User: The target is a cyclic nucleotide-binding domain-containing protein from Alphaproteobacteria.

Target sequence: MIPADLAARALALGVHPPFDRLSAAELLLVARYFRRRVHAPGEIVLPAGQVAERLMVVMDGTALVADGPASSVFDAASTLFGLPIRADYRAGPDGAEILSLARPHLFTLARECPDFIVGFLSFEAGSA

Starting nanobody, numbered sequentially along the chain: QVQLQESGGGLVQPGGSLRLSCAASGFTLDDYIMSWVRQAPGEGREWVSRINTGDGRTYYADSVKGRFTIARDNVKNTLYLLMDSLKSDDTAVYYCARLNIDFDRPKLSFYWGQGTQVTVSS

The predicted pose of the binder on its target:
């Protein structure tokens, strides 16, 4: 049962960029650190103001931010670069199934699976 | 001191070719993941290509795959972007970028060059 749940999580992640770049062994390694949660419609998923403690991956449903639809992977700028979240992220009108990864585990995975981190790269204008 | 200096940009006609160079000083290119990133007028920065440490595996954005080639010369400590079959959509300032991973804080950051302008126009 636990191995089947991990395998299902790995398969679900593996169809989403950037995880589609990973081997099956790498997907299983990565998938161990993700936790699944279902969010009710309109529920706050990540509140604004602080650095995101978890990277969120929308597996089903939608997420919304400020002025419209959120990326299926959020908040990558906050989680990767340590920037404050600029607006609340909410589950959309049909809710959202989200796999999430704690920020420290993101960097543990970057050490163990170097190609993993590249898939989350986003290039910010004006950083110096 | 770490420095990245891009060169080789210019005006070129559609279908043309250019080679961009990024001279690195203050560090060894082969020790870091290196990228080319571009920024068109009024747009955000778009990742173009990457080359890994060690094995030198290369990766390309779909928009440039098959037309652009990233290469590294460890003797000259210089990164290259070879651009063929250029289109008007390729018009942008092109930046060389070094990825830094701080495992202790933790966070990512980039060290950016100053950029070189590529203009594809008839």
């Amino acid at each position: 049962m636990i191995p089947a749940d991990l395998a299902a999580r790995a398969l679900a992640l593996g169809v989403h960029p950037p995880f589609d770049r990973l081997s099956a062994a790498e997907l299983l390694l990565v998938a161990r650190y993700f936790r699944r949660r279902v969010h009710a419609p309109g529920e706050i998923v990540l509140p604004a103001g602080q650095v995101a403690e978890r990277l969120m991956v929308v597996m089903d449903g939608t997420a919304l931010v400020a002025d419209g639809p959120a990326s299926s992977v959020f908040d990558a700028a906050s989680t990767l670069f340590g920037l404050p979240i600029r607006a609340d992220y909410r589950a959309g009108p049909d809710g959202a199934e989200i796999l999430s990864l704690a920020r420290p585990h993101l960097f543990t995975l970057a050490r163990e699976c170097p190609d993993f981190i590249v898939g989350f790269l986003s290039f910010e204008a004006g950083s110096a | 001191q770490v420095q990245l200096q891009e060169s080789g940009g210019g005006l070129v006609q559609p279908g043309g070719s250019l080679r961009l160079s990024c001279a690195a000083s203050g560090f060894t290119l082969d020790d870091y993941i290196m990228s080319w990133v571009r920024q068109a007028p009024g747009e955000g920065r778009e990742w173009v290509s990457r080359i890994n440490t060690g094995d030198g595996r290369t990766y390309y954005a779909d928009s440039v795959k098959g037309r652009f080639t990233i290469a590294r010369d460890n003797v000259k400590n210089t990164l290259y972007l070879l651009m063929d079959s250029l289109k008007s959509d390729d018009t942008a300032v092109y930046y060389c970028a070094r990825l830094n991973i701080d495992f202790d804080r933790p966070k990512l950051s980039f060290y950016w060059g100053q950029g070189t302008q590529v203009t594809v126009s008839s």

None of these binders has been made or tested; both the structures and the binding effects are predictions.

What do P106L and K107R, together in CDR3, do in the first trial?

Expert: They leave predicted affinity about the same, so the parent sequence, meaning the best design so far, stays. Like proline, leucine lies against target F107 and hydrogen-bonds through its backbone to target R103, and it also reaches target P104. The new arginine puts positive charge near target R103, which may offset that added packing.

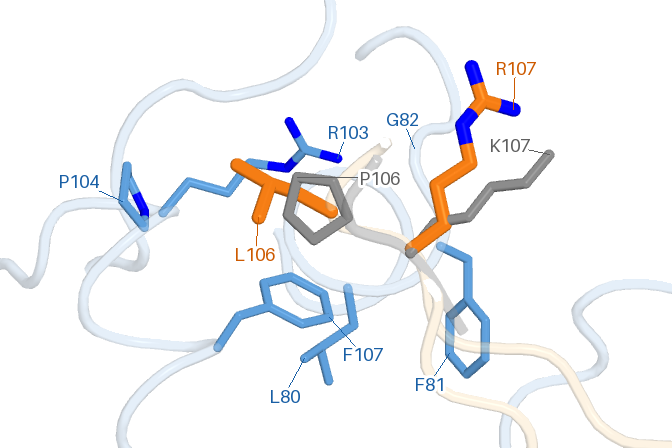
P106L and K107R near target R103, P104 and F107, with old side chains gray, new ones orange and target residues blue. Each close-up shows one of several predicted models, with close polar atoms joined by dashes; the description keeps to bonds found in a majority of the models.

User: What about T53P in CDR2?

Expert: It is expected to reduce affinity. Binder T53 has no consistent target contact, and the variant cannot be placed reliably, so contacts do not explain the result.

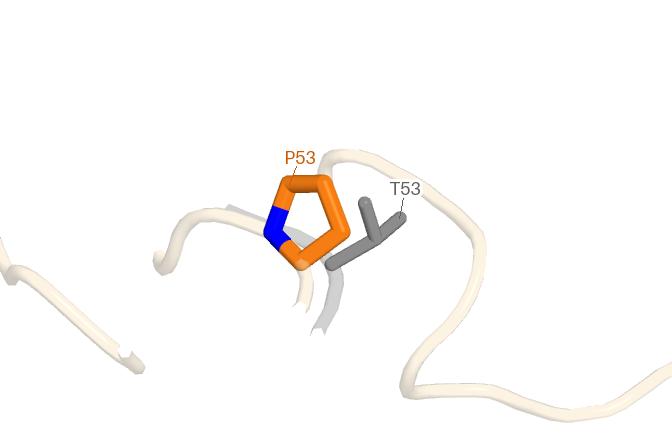
T53P, with no target residue near enough to draw.

User: How does P106W with L108V fare in CDR3?

Expert: The pair gives a predicted loss. In the parent sequence, L108 nestles among target L80, F81, F107 and I117. Valine may be too short for this hydrophobic patch, or tryptophan may disturb the loop, but the variant's pose is uncertain and the effects cannot be separated.

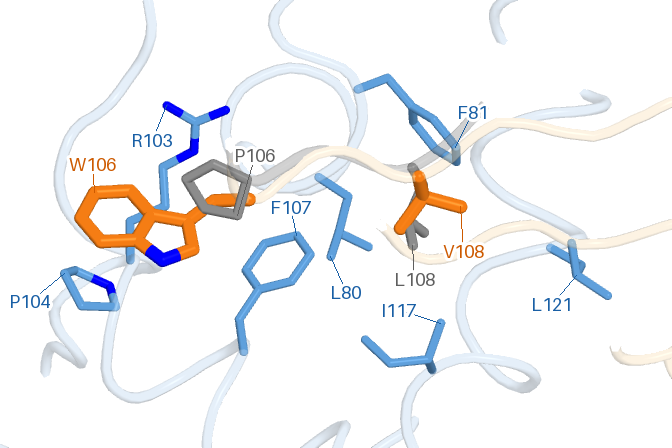
P106W and L108V beside target L80, F81, R103, F107 and I117.

User: And S109R, in the same loop?

Expert: Little change is predicted. Serine only grazes target F81, and arginine merely brushes target F81 and A128, finding no acidic partner for its charge.

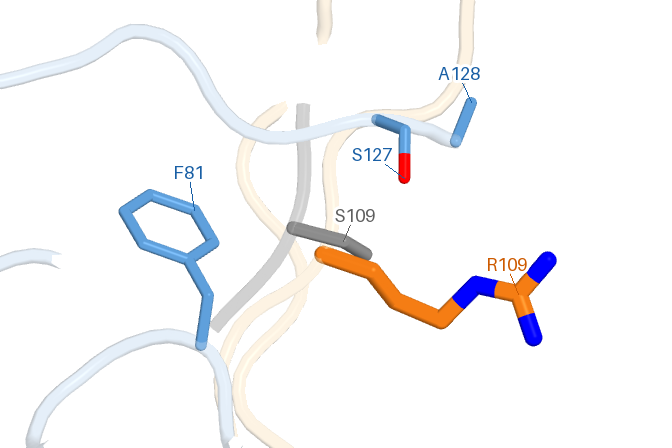
S109R with target F81, S127 and A128.

User: What happens with R57K in CDR2?

Expert: Computed affinity holds roughly steady, and the parent sequence stands. Binder R57 forms a salt bridge with target D115, which the shorter lysine hardly reaches. That bridge seems dispensable in this setting, at least while the positive charge remains.

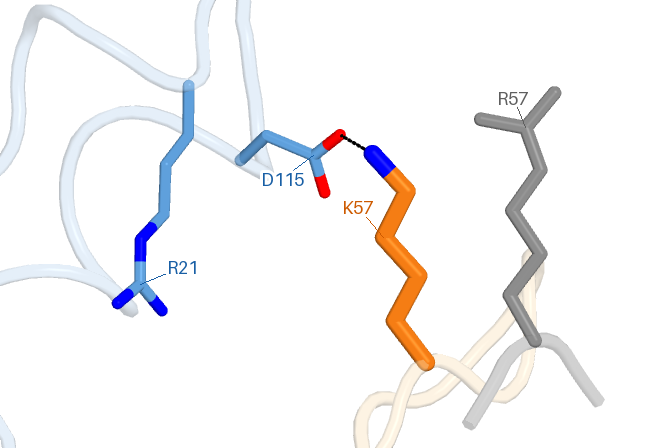
R57K near target R21 and D115.

User: What does P106A do by itself?

Expert: A loss is predicted. Binder P106 rests its ring on target F107, whereas the alanine variant has no dependable pose. Alanine offers less surface and a more flexible backbone, and either could matter.

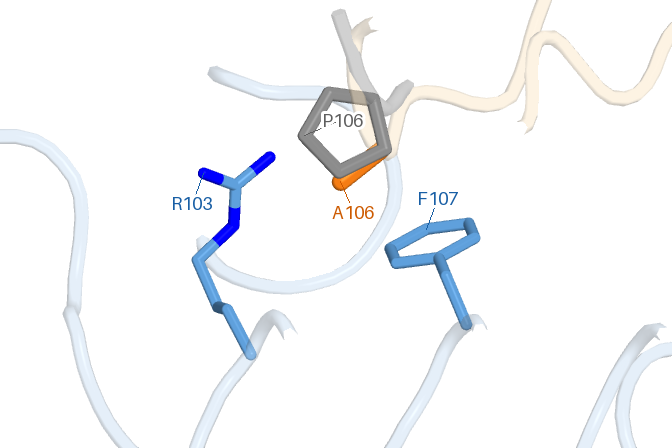
P106A beside target R103 and F107.

User: How about F110M in CDR3?

Expert: The prediction is essentially neutral, so the binder keeps F110. Its ring sits against target F81 and L121, while flexible methionine meets target F123 instead. The new hydrophobic contact may compensate for the old ones.

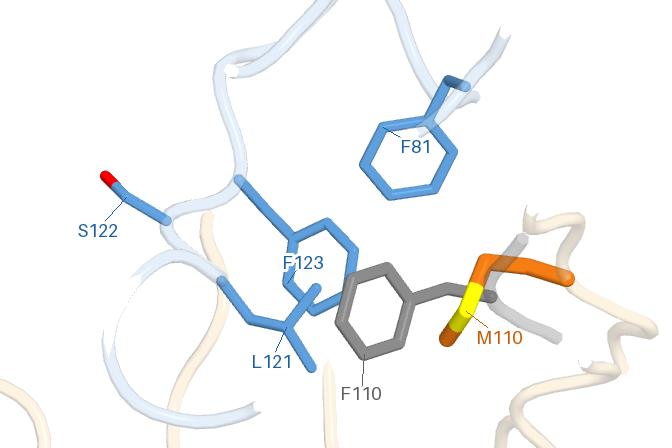
F110M among target F81, L121 and F123.

User: What comes of F103Y, also in CDR3?

Expert: It is expected to enhance affinity and becomes part of the parent sequence. Phenylalanine contacts A110 and R111 on a target helix; tyrosine keeps these and adds target F107. It preserves the aromatic ring while supplying a hydroxyl, which plausibly suits a nonpolar surface bordered by arginine.

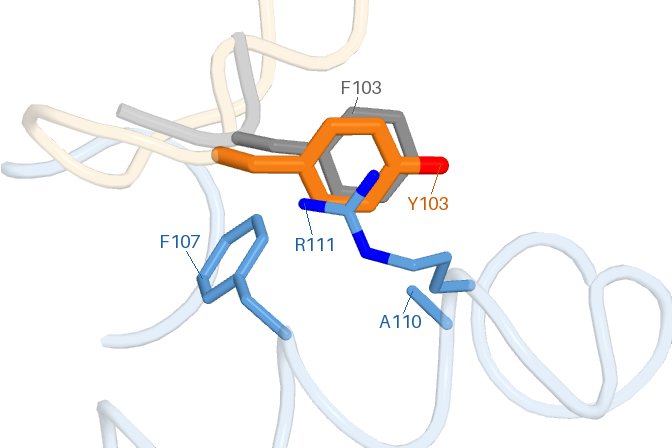
F103Y against target F107, A110 and R111.

User: What does T53P do on this parent sequence?

Expert: It brings a large predicted loss. The threonine still has no lasting contact with the target, and the variant's placement is unreliable. Proline may restrict CDR2 unfavorably here, though the contacts offer no explanation.

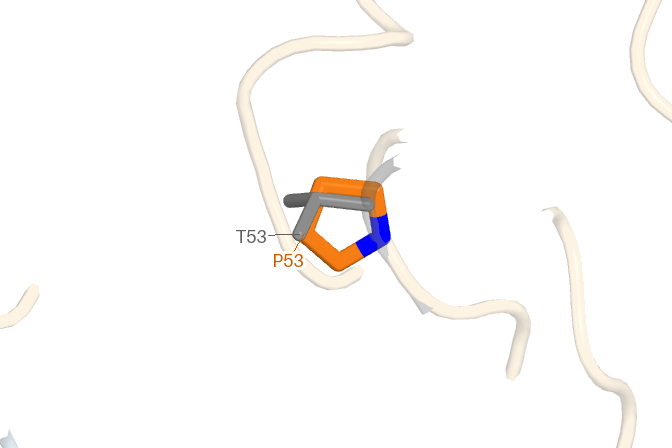
T53P laid onto the earlier design's pose, with no target residue close enough to show.

User: And P106Y?

Expert: This mutation is expected to reduce affinity. Tyrosine retains proline's contacts with target R103 and F107 and adds target P104, but binder L108 loses touch with target I117. Extra surface at this position may come at the expense of how the loop sits nearby.

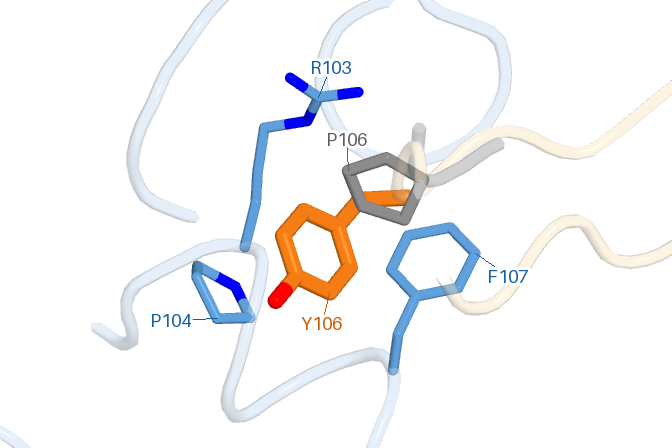
P106Y with target R103, P104 and F107.

User: What happens when K107R and L108F are combined?

Expert: The result is a predicted gain, and both are carried forward. Binder F108 keeps leucine's backbone hydrogen bond with target L80 and its hydrophobic neighbors, then extends to target A110. Binder R107 leans on target F81, as lysine does.

Elsewhere, binder W47 meets target S122, binder N52 meets target P114, and binder R57 hydrogen-bonds to the backbone of target R21. Binder Y103 and P106 give up packing against target A110 and R103, respectively. The larger ring may fill the hydrophobic patch better, but this trial isolates neither mutation.

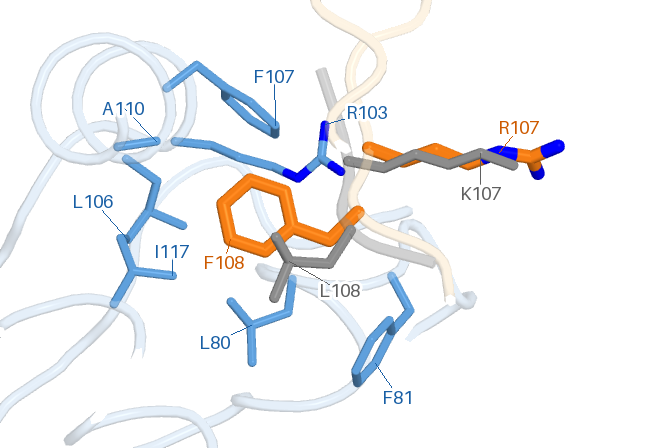
K107R and L108F with target L80, F81, F107, A110 and I117.

User: How do R57H and R107G fare together?

Expert: They are expected to reduce affinity sharply. In the parent sequence, R57 forms salt bridges with target E26 and D115, and R107 lies on target F81. Histidine is shorter and mostly neutral, while glycine removes a side chain and loosens the backbone. Either could be responsible, and the variant has no trustworthy pose to inspect.

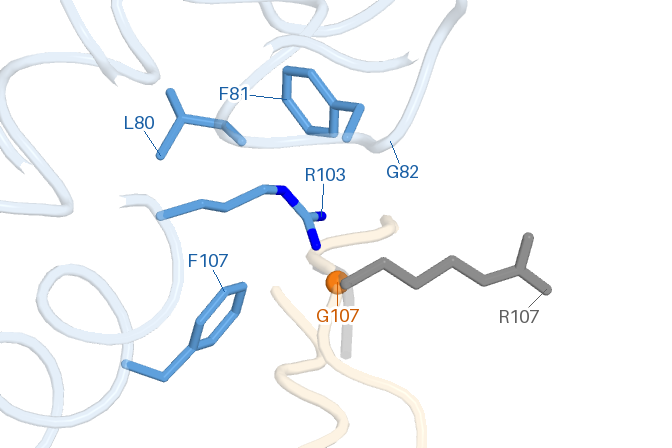
R107G near target L80, F81, R103 and F107.

User: What about P106Q?

Expert: Glutamine gives a predicted loss. It preserves the backbone hydrogen bond to target R103 and the packing on target F107, and adds target P104, so contacts alone do not account for this. Proline's rigidity may help, although leucine is tolerated alongside K107R in the first trial.

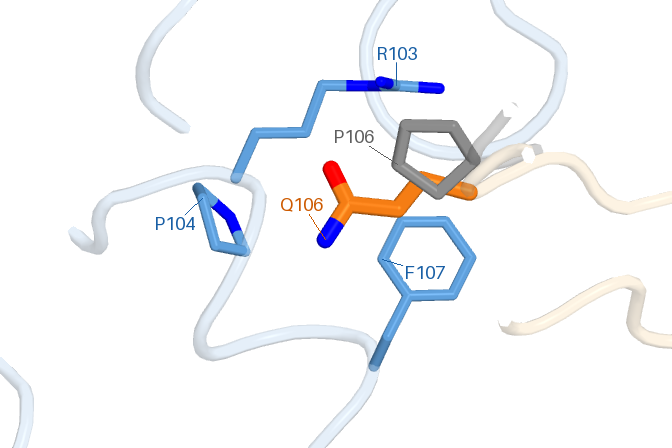
P106Q beside target R103, P104 and F107.

User: What is the effect of Y59D in CDR2?

Expert: Affinity is predicted to fall. Tyrosine spans target R21, V118 and S122 and donates a hydrogen bond to target D115. Aspartate trades all that for a salt bridge with target R21. Binder N52 also loses its hold on target P114 and D115, and binder R57 its bond to the target R21 backbone. The new charge pair apparently cannot replace this network.

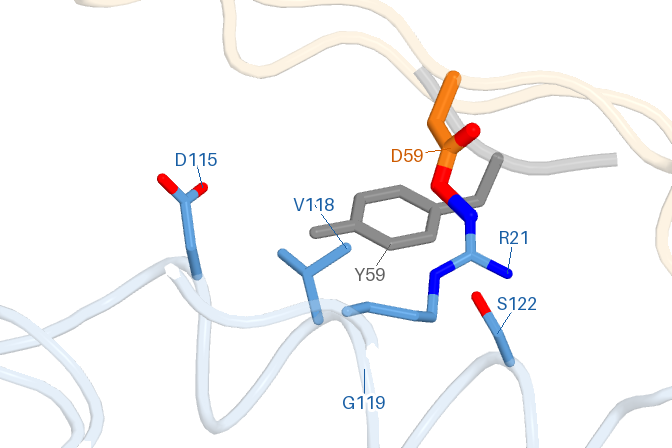
Y59D among target R21, D115, V118 and S122.

User: And Y103Q in CDR3?

Expert: That is a predicted loss. Tyrosine lies against target F107 and R111, whereas glutamine makes no persistent contact. Since phenylalanine also engages this helix, the broad aromatic ring seems to provide something polarity alone cannot.

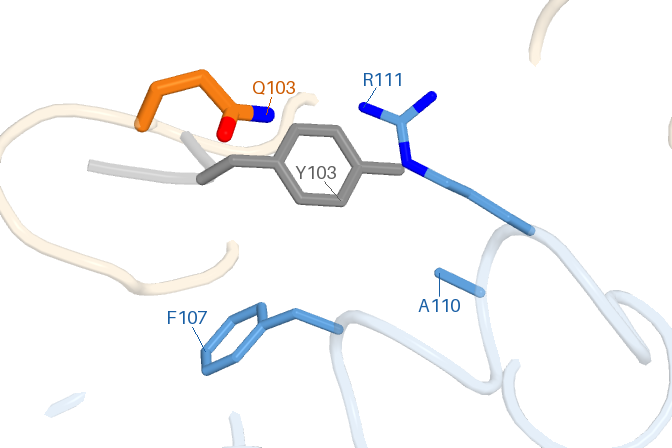
Y103Q with target F107, A110 and R111.

User: How does N52T in CDR2 compare?

Expert: It yields a predicted gain and joins the parent sequence. Asparagine touches target P114 and V118 and hydrogen-bonds to target D115. Threonine packs against target D115 and V118, and binder W112 picks up target A128. A compact, branched side chain may fit this helical surface better, though the contacts give no clear reason.

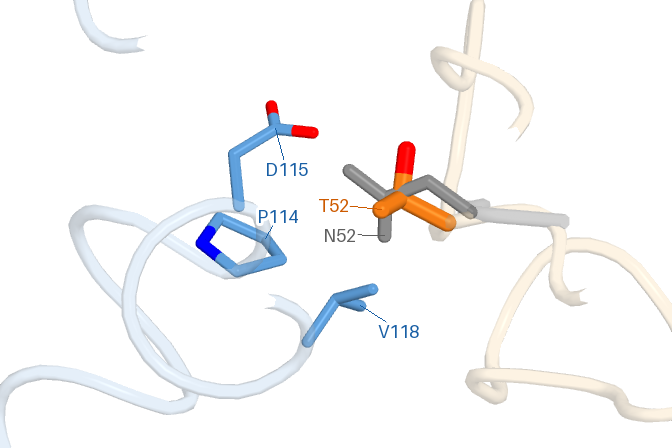
N52T near target P114, D115 and V118.

User: What does T53P do with that parent sequence?

Expert: Here it is expected to enhance affinity, and it is kept. Threonine only skims target P114, while proline settles against it, as does binder I33. Binder R50 and T52 lose packing on target V118, and binder V37 on target A128.

The same mutation gives predicted losses in both earlier trials, so context matters. Neighboring binder T52 may help the loop accommodate proline, but K107R and L108F are also new since those trials.

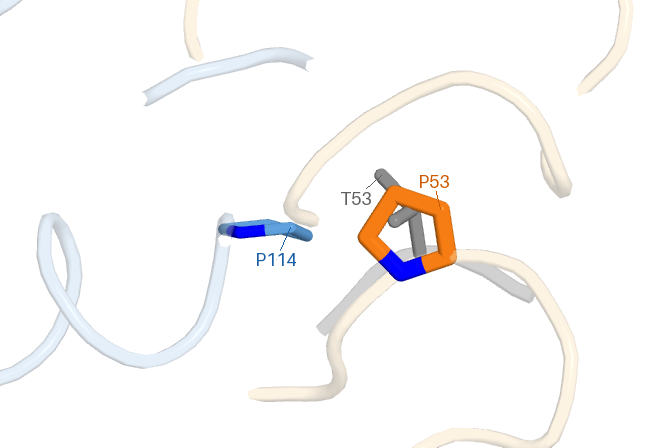
T53P beside target P114.

User: What about R50Y in CDR2?

Expert: A large loss is predicted. Tyrosine keeps arginine's contact with target L121 and adds target V118, but binder T52 loses a hydrogen bond that it makes to target D115 in the parent sequence. The rigid ring may displace the loop, or removing positive charge near that aspartate may be costly.

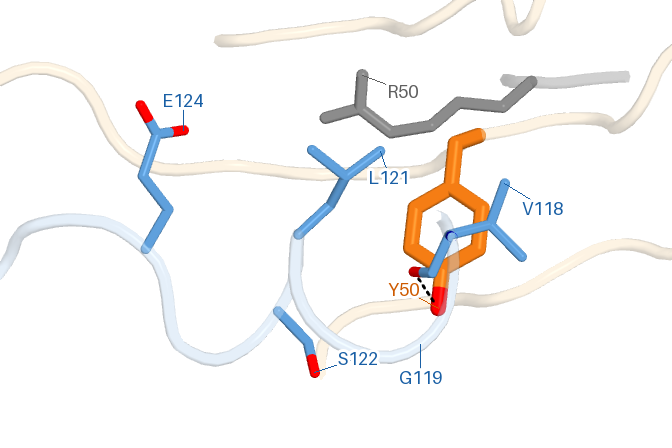
R50Y with target V118, L121, S122 and E124.

User: Which design comes out best overall, and what does this target want from a binder?

Expert: The best carries N52T, T53P, F103Y, K107R and L108F, with a large predicted gain over the start and a confidently modelled interface.

Its sequence: QVQLQESGGGLVQPGGSLRLSCAASGFTLDDYIMSWVRQAPGEGREWVSRITPGDGRTYYADSVKGRFTIARDNVKNTLYLLMDSLKSDDTAVYYCARLNIDYDRPRFSFYWGQGTQVTVSS

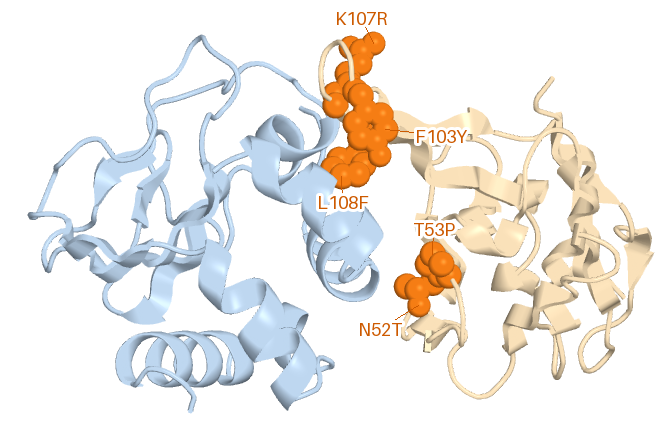
The whole final complex, with the target pale blue, the binder pale orange and side chains that differ from the start as orange spheres.

In CDR3, the predictions favor aromatic and hydrophobic side chains. Binder F108, introduced together with R107, covers target L80, F81, L106, F107, A110 and I117 while hydrogen-bonding to the target L80 backbone. Binder position 103 suits an aromatic ring, preferably tyrosine, which hydrogen-bonds to target R111 in the final model. No tested replacement improves on proline at binder position 106, whereas position 109 tolerates arginine and 110 tolerates methionine.

In CDR2, they favor polar partners for target D115, supplied by binder T52, R57 and Y59, and close packing around target P114. Binder P53 contributes there, but is favored only in the background containing T52, R107 and F108. A long, positive side chain appears to suit binder position 57.

The predictions argue against alanine, tyrosine or glutamine at binder position 106, against Y103Q, Y59D and R50Y, and against the pairs P106W with L108V and R57H with R107G. Added contacts bring no predicted benefit in themselves, especially when neighboring residues lose their grip on target D115 or I117.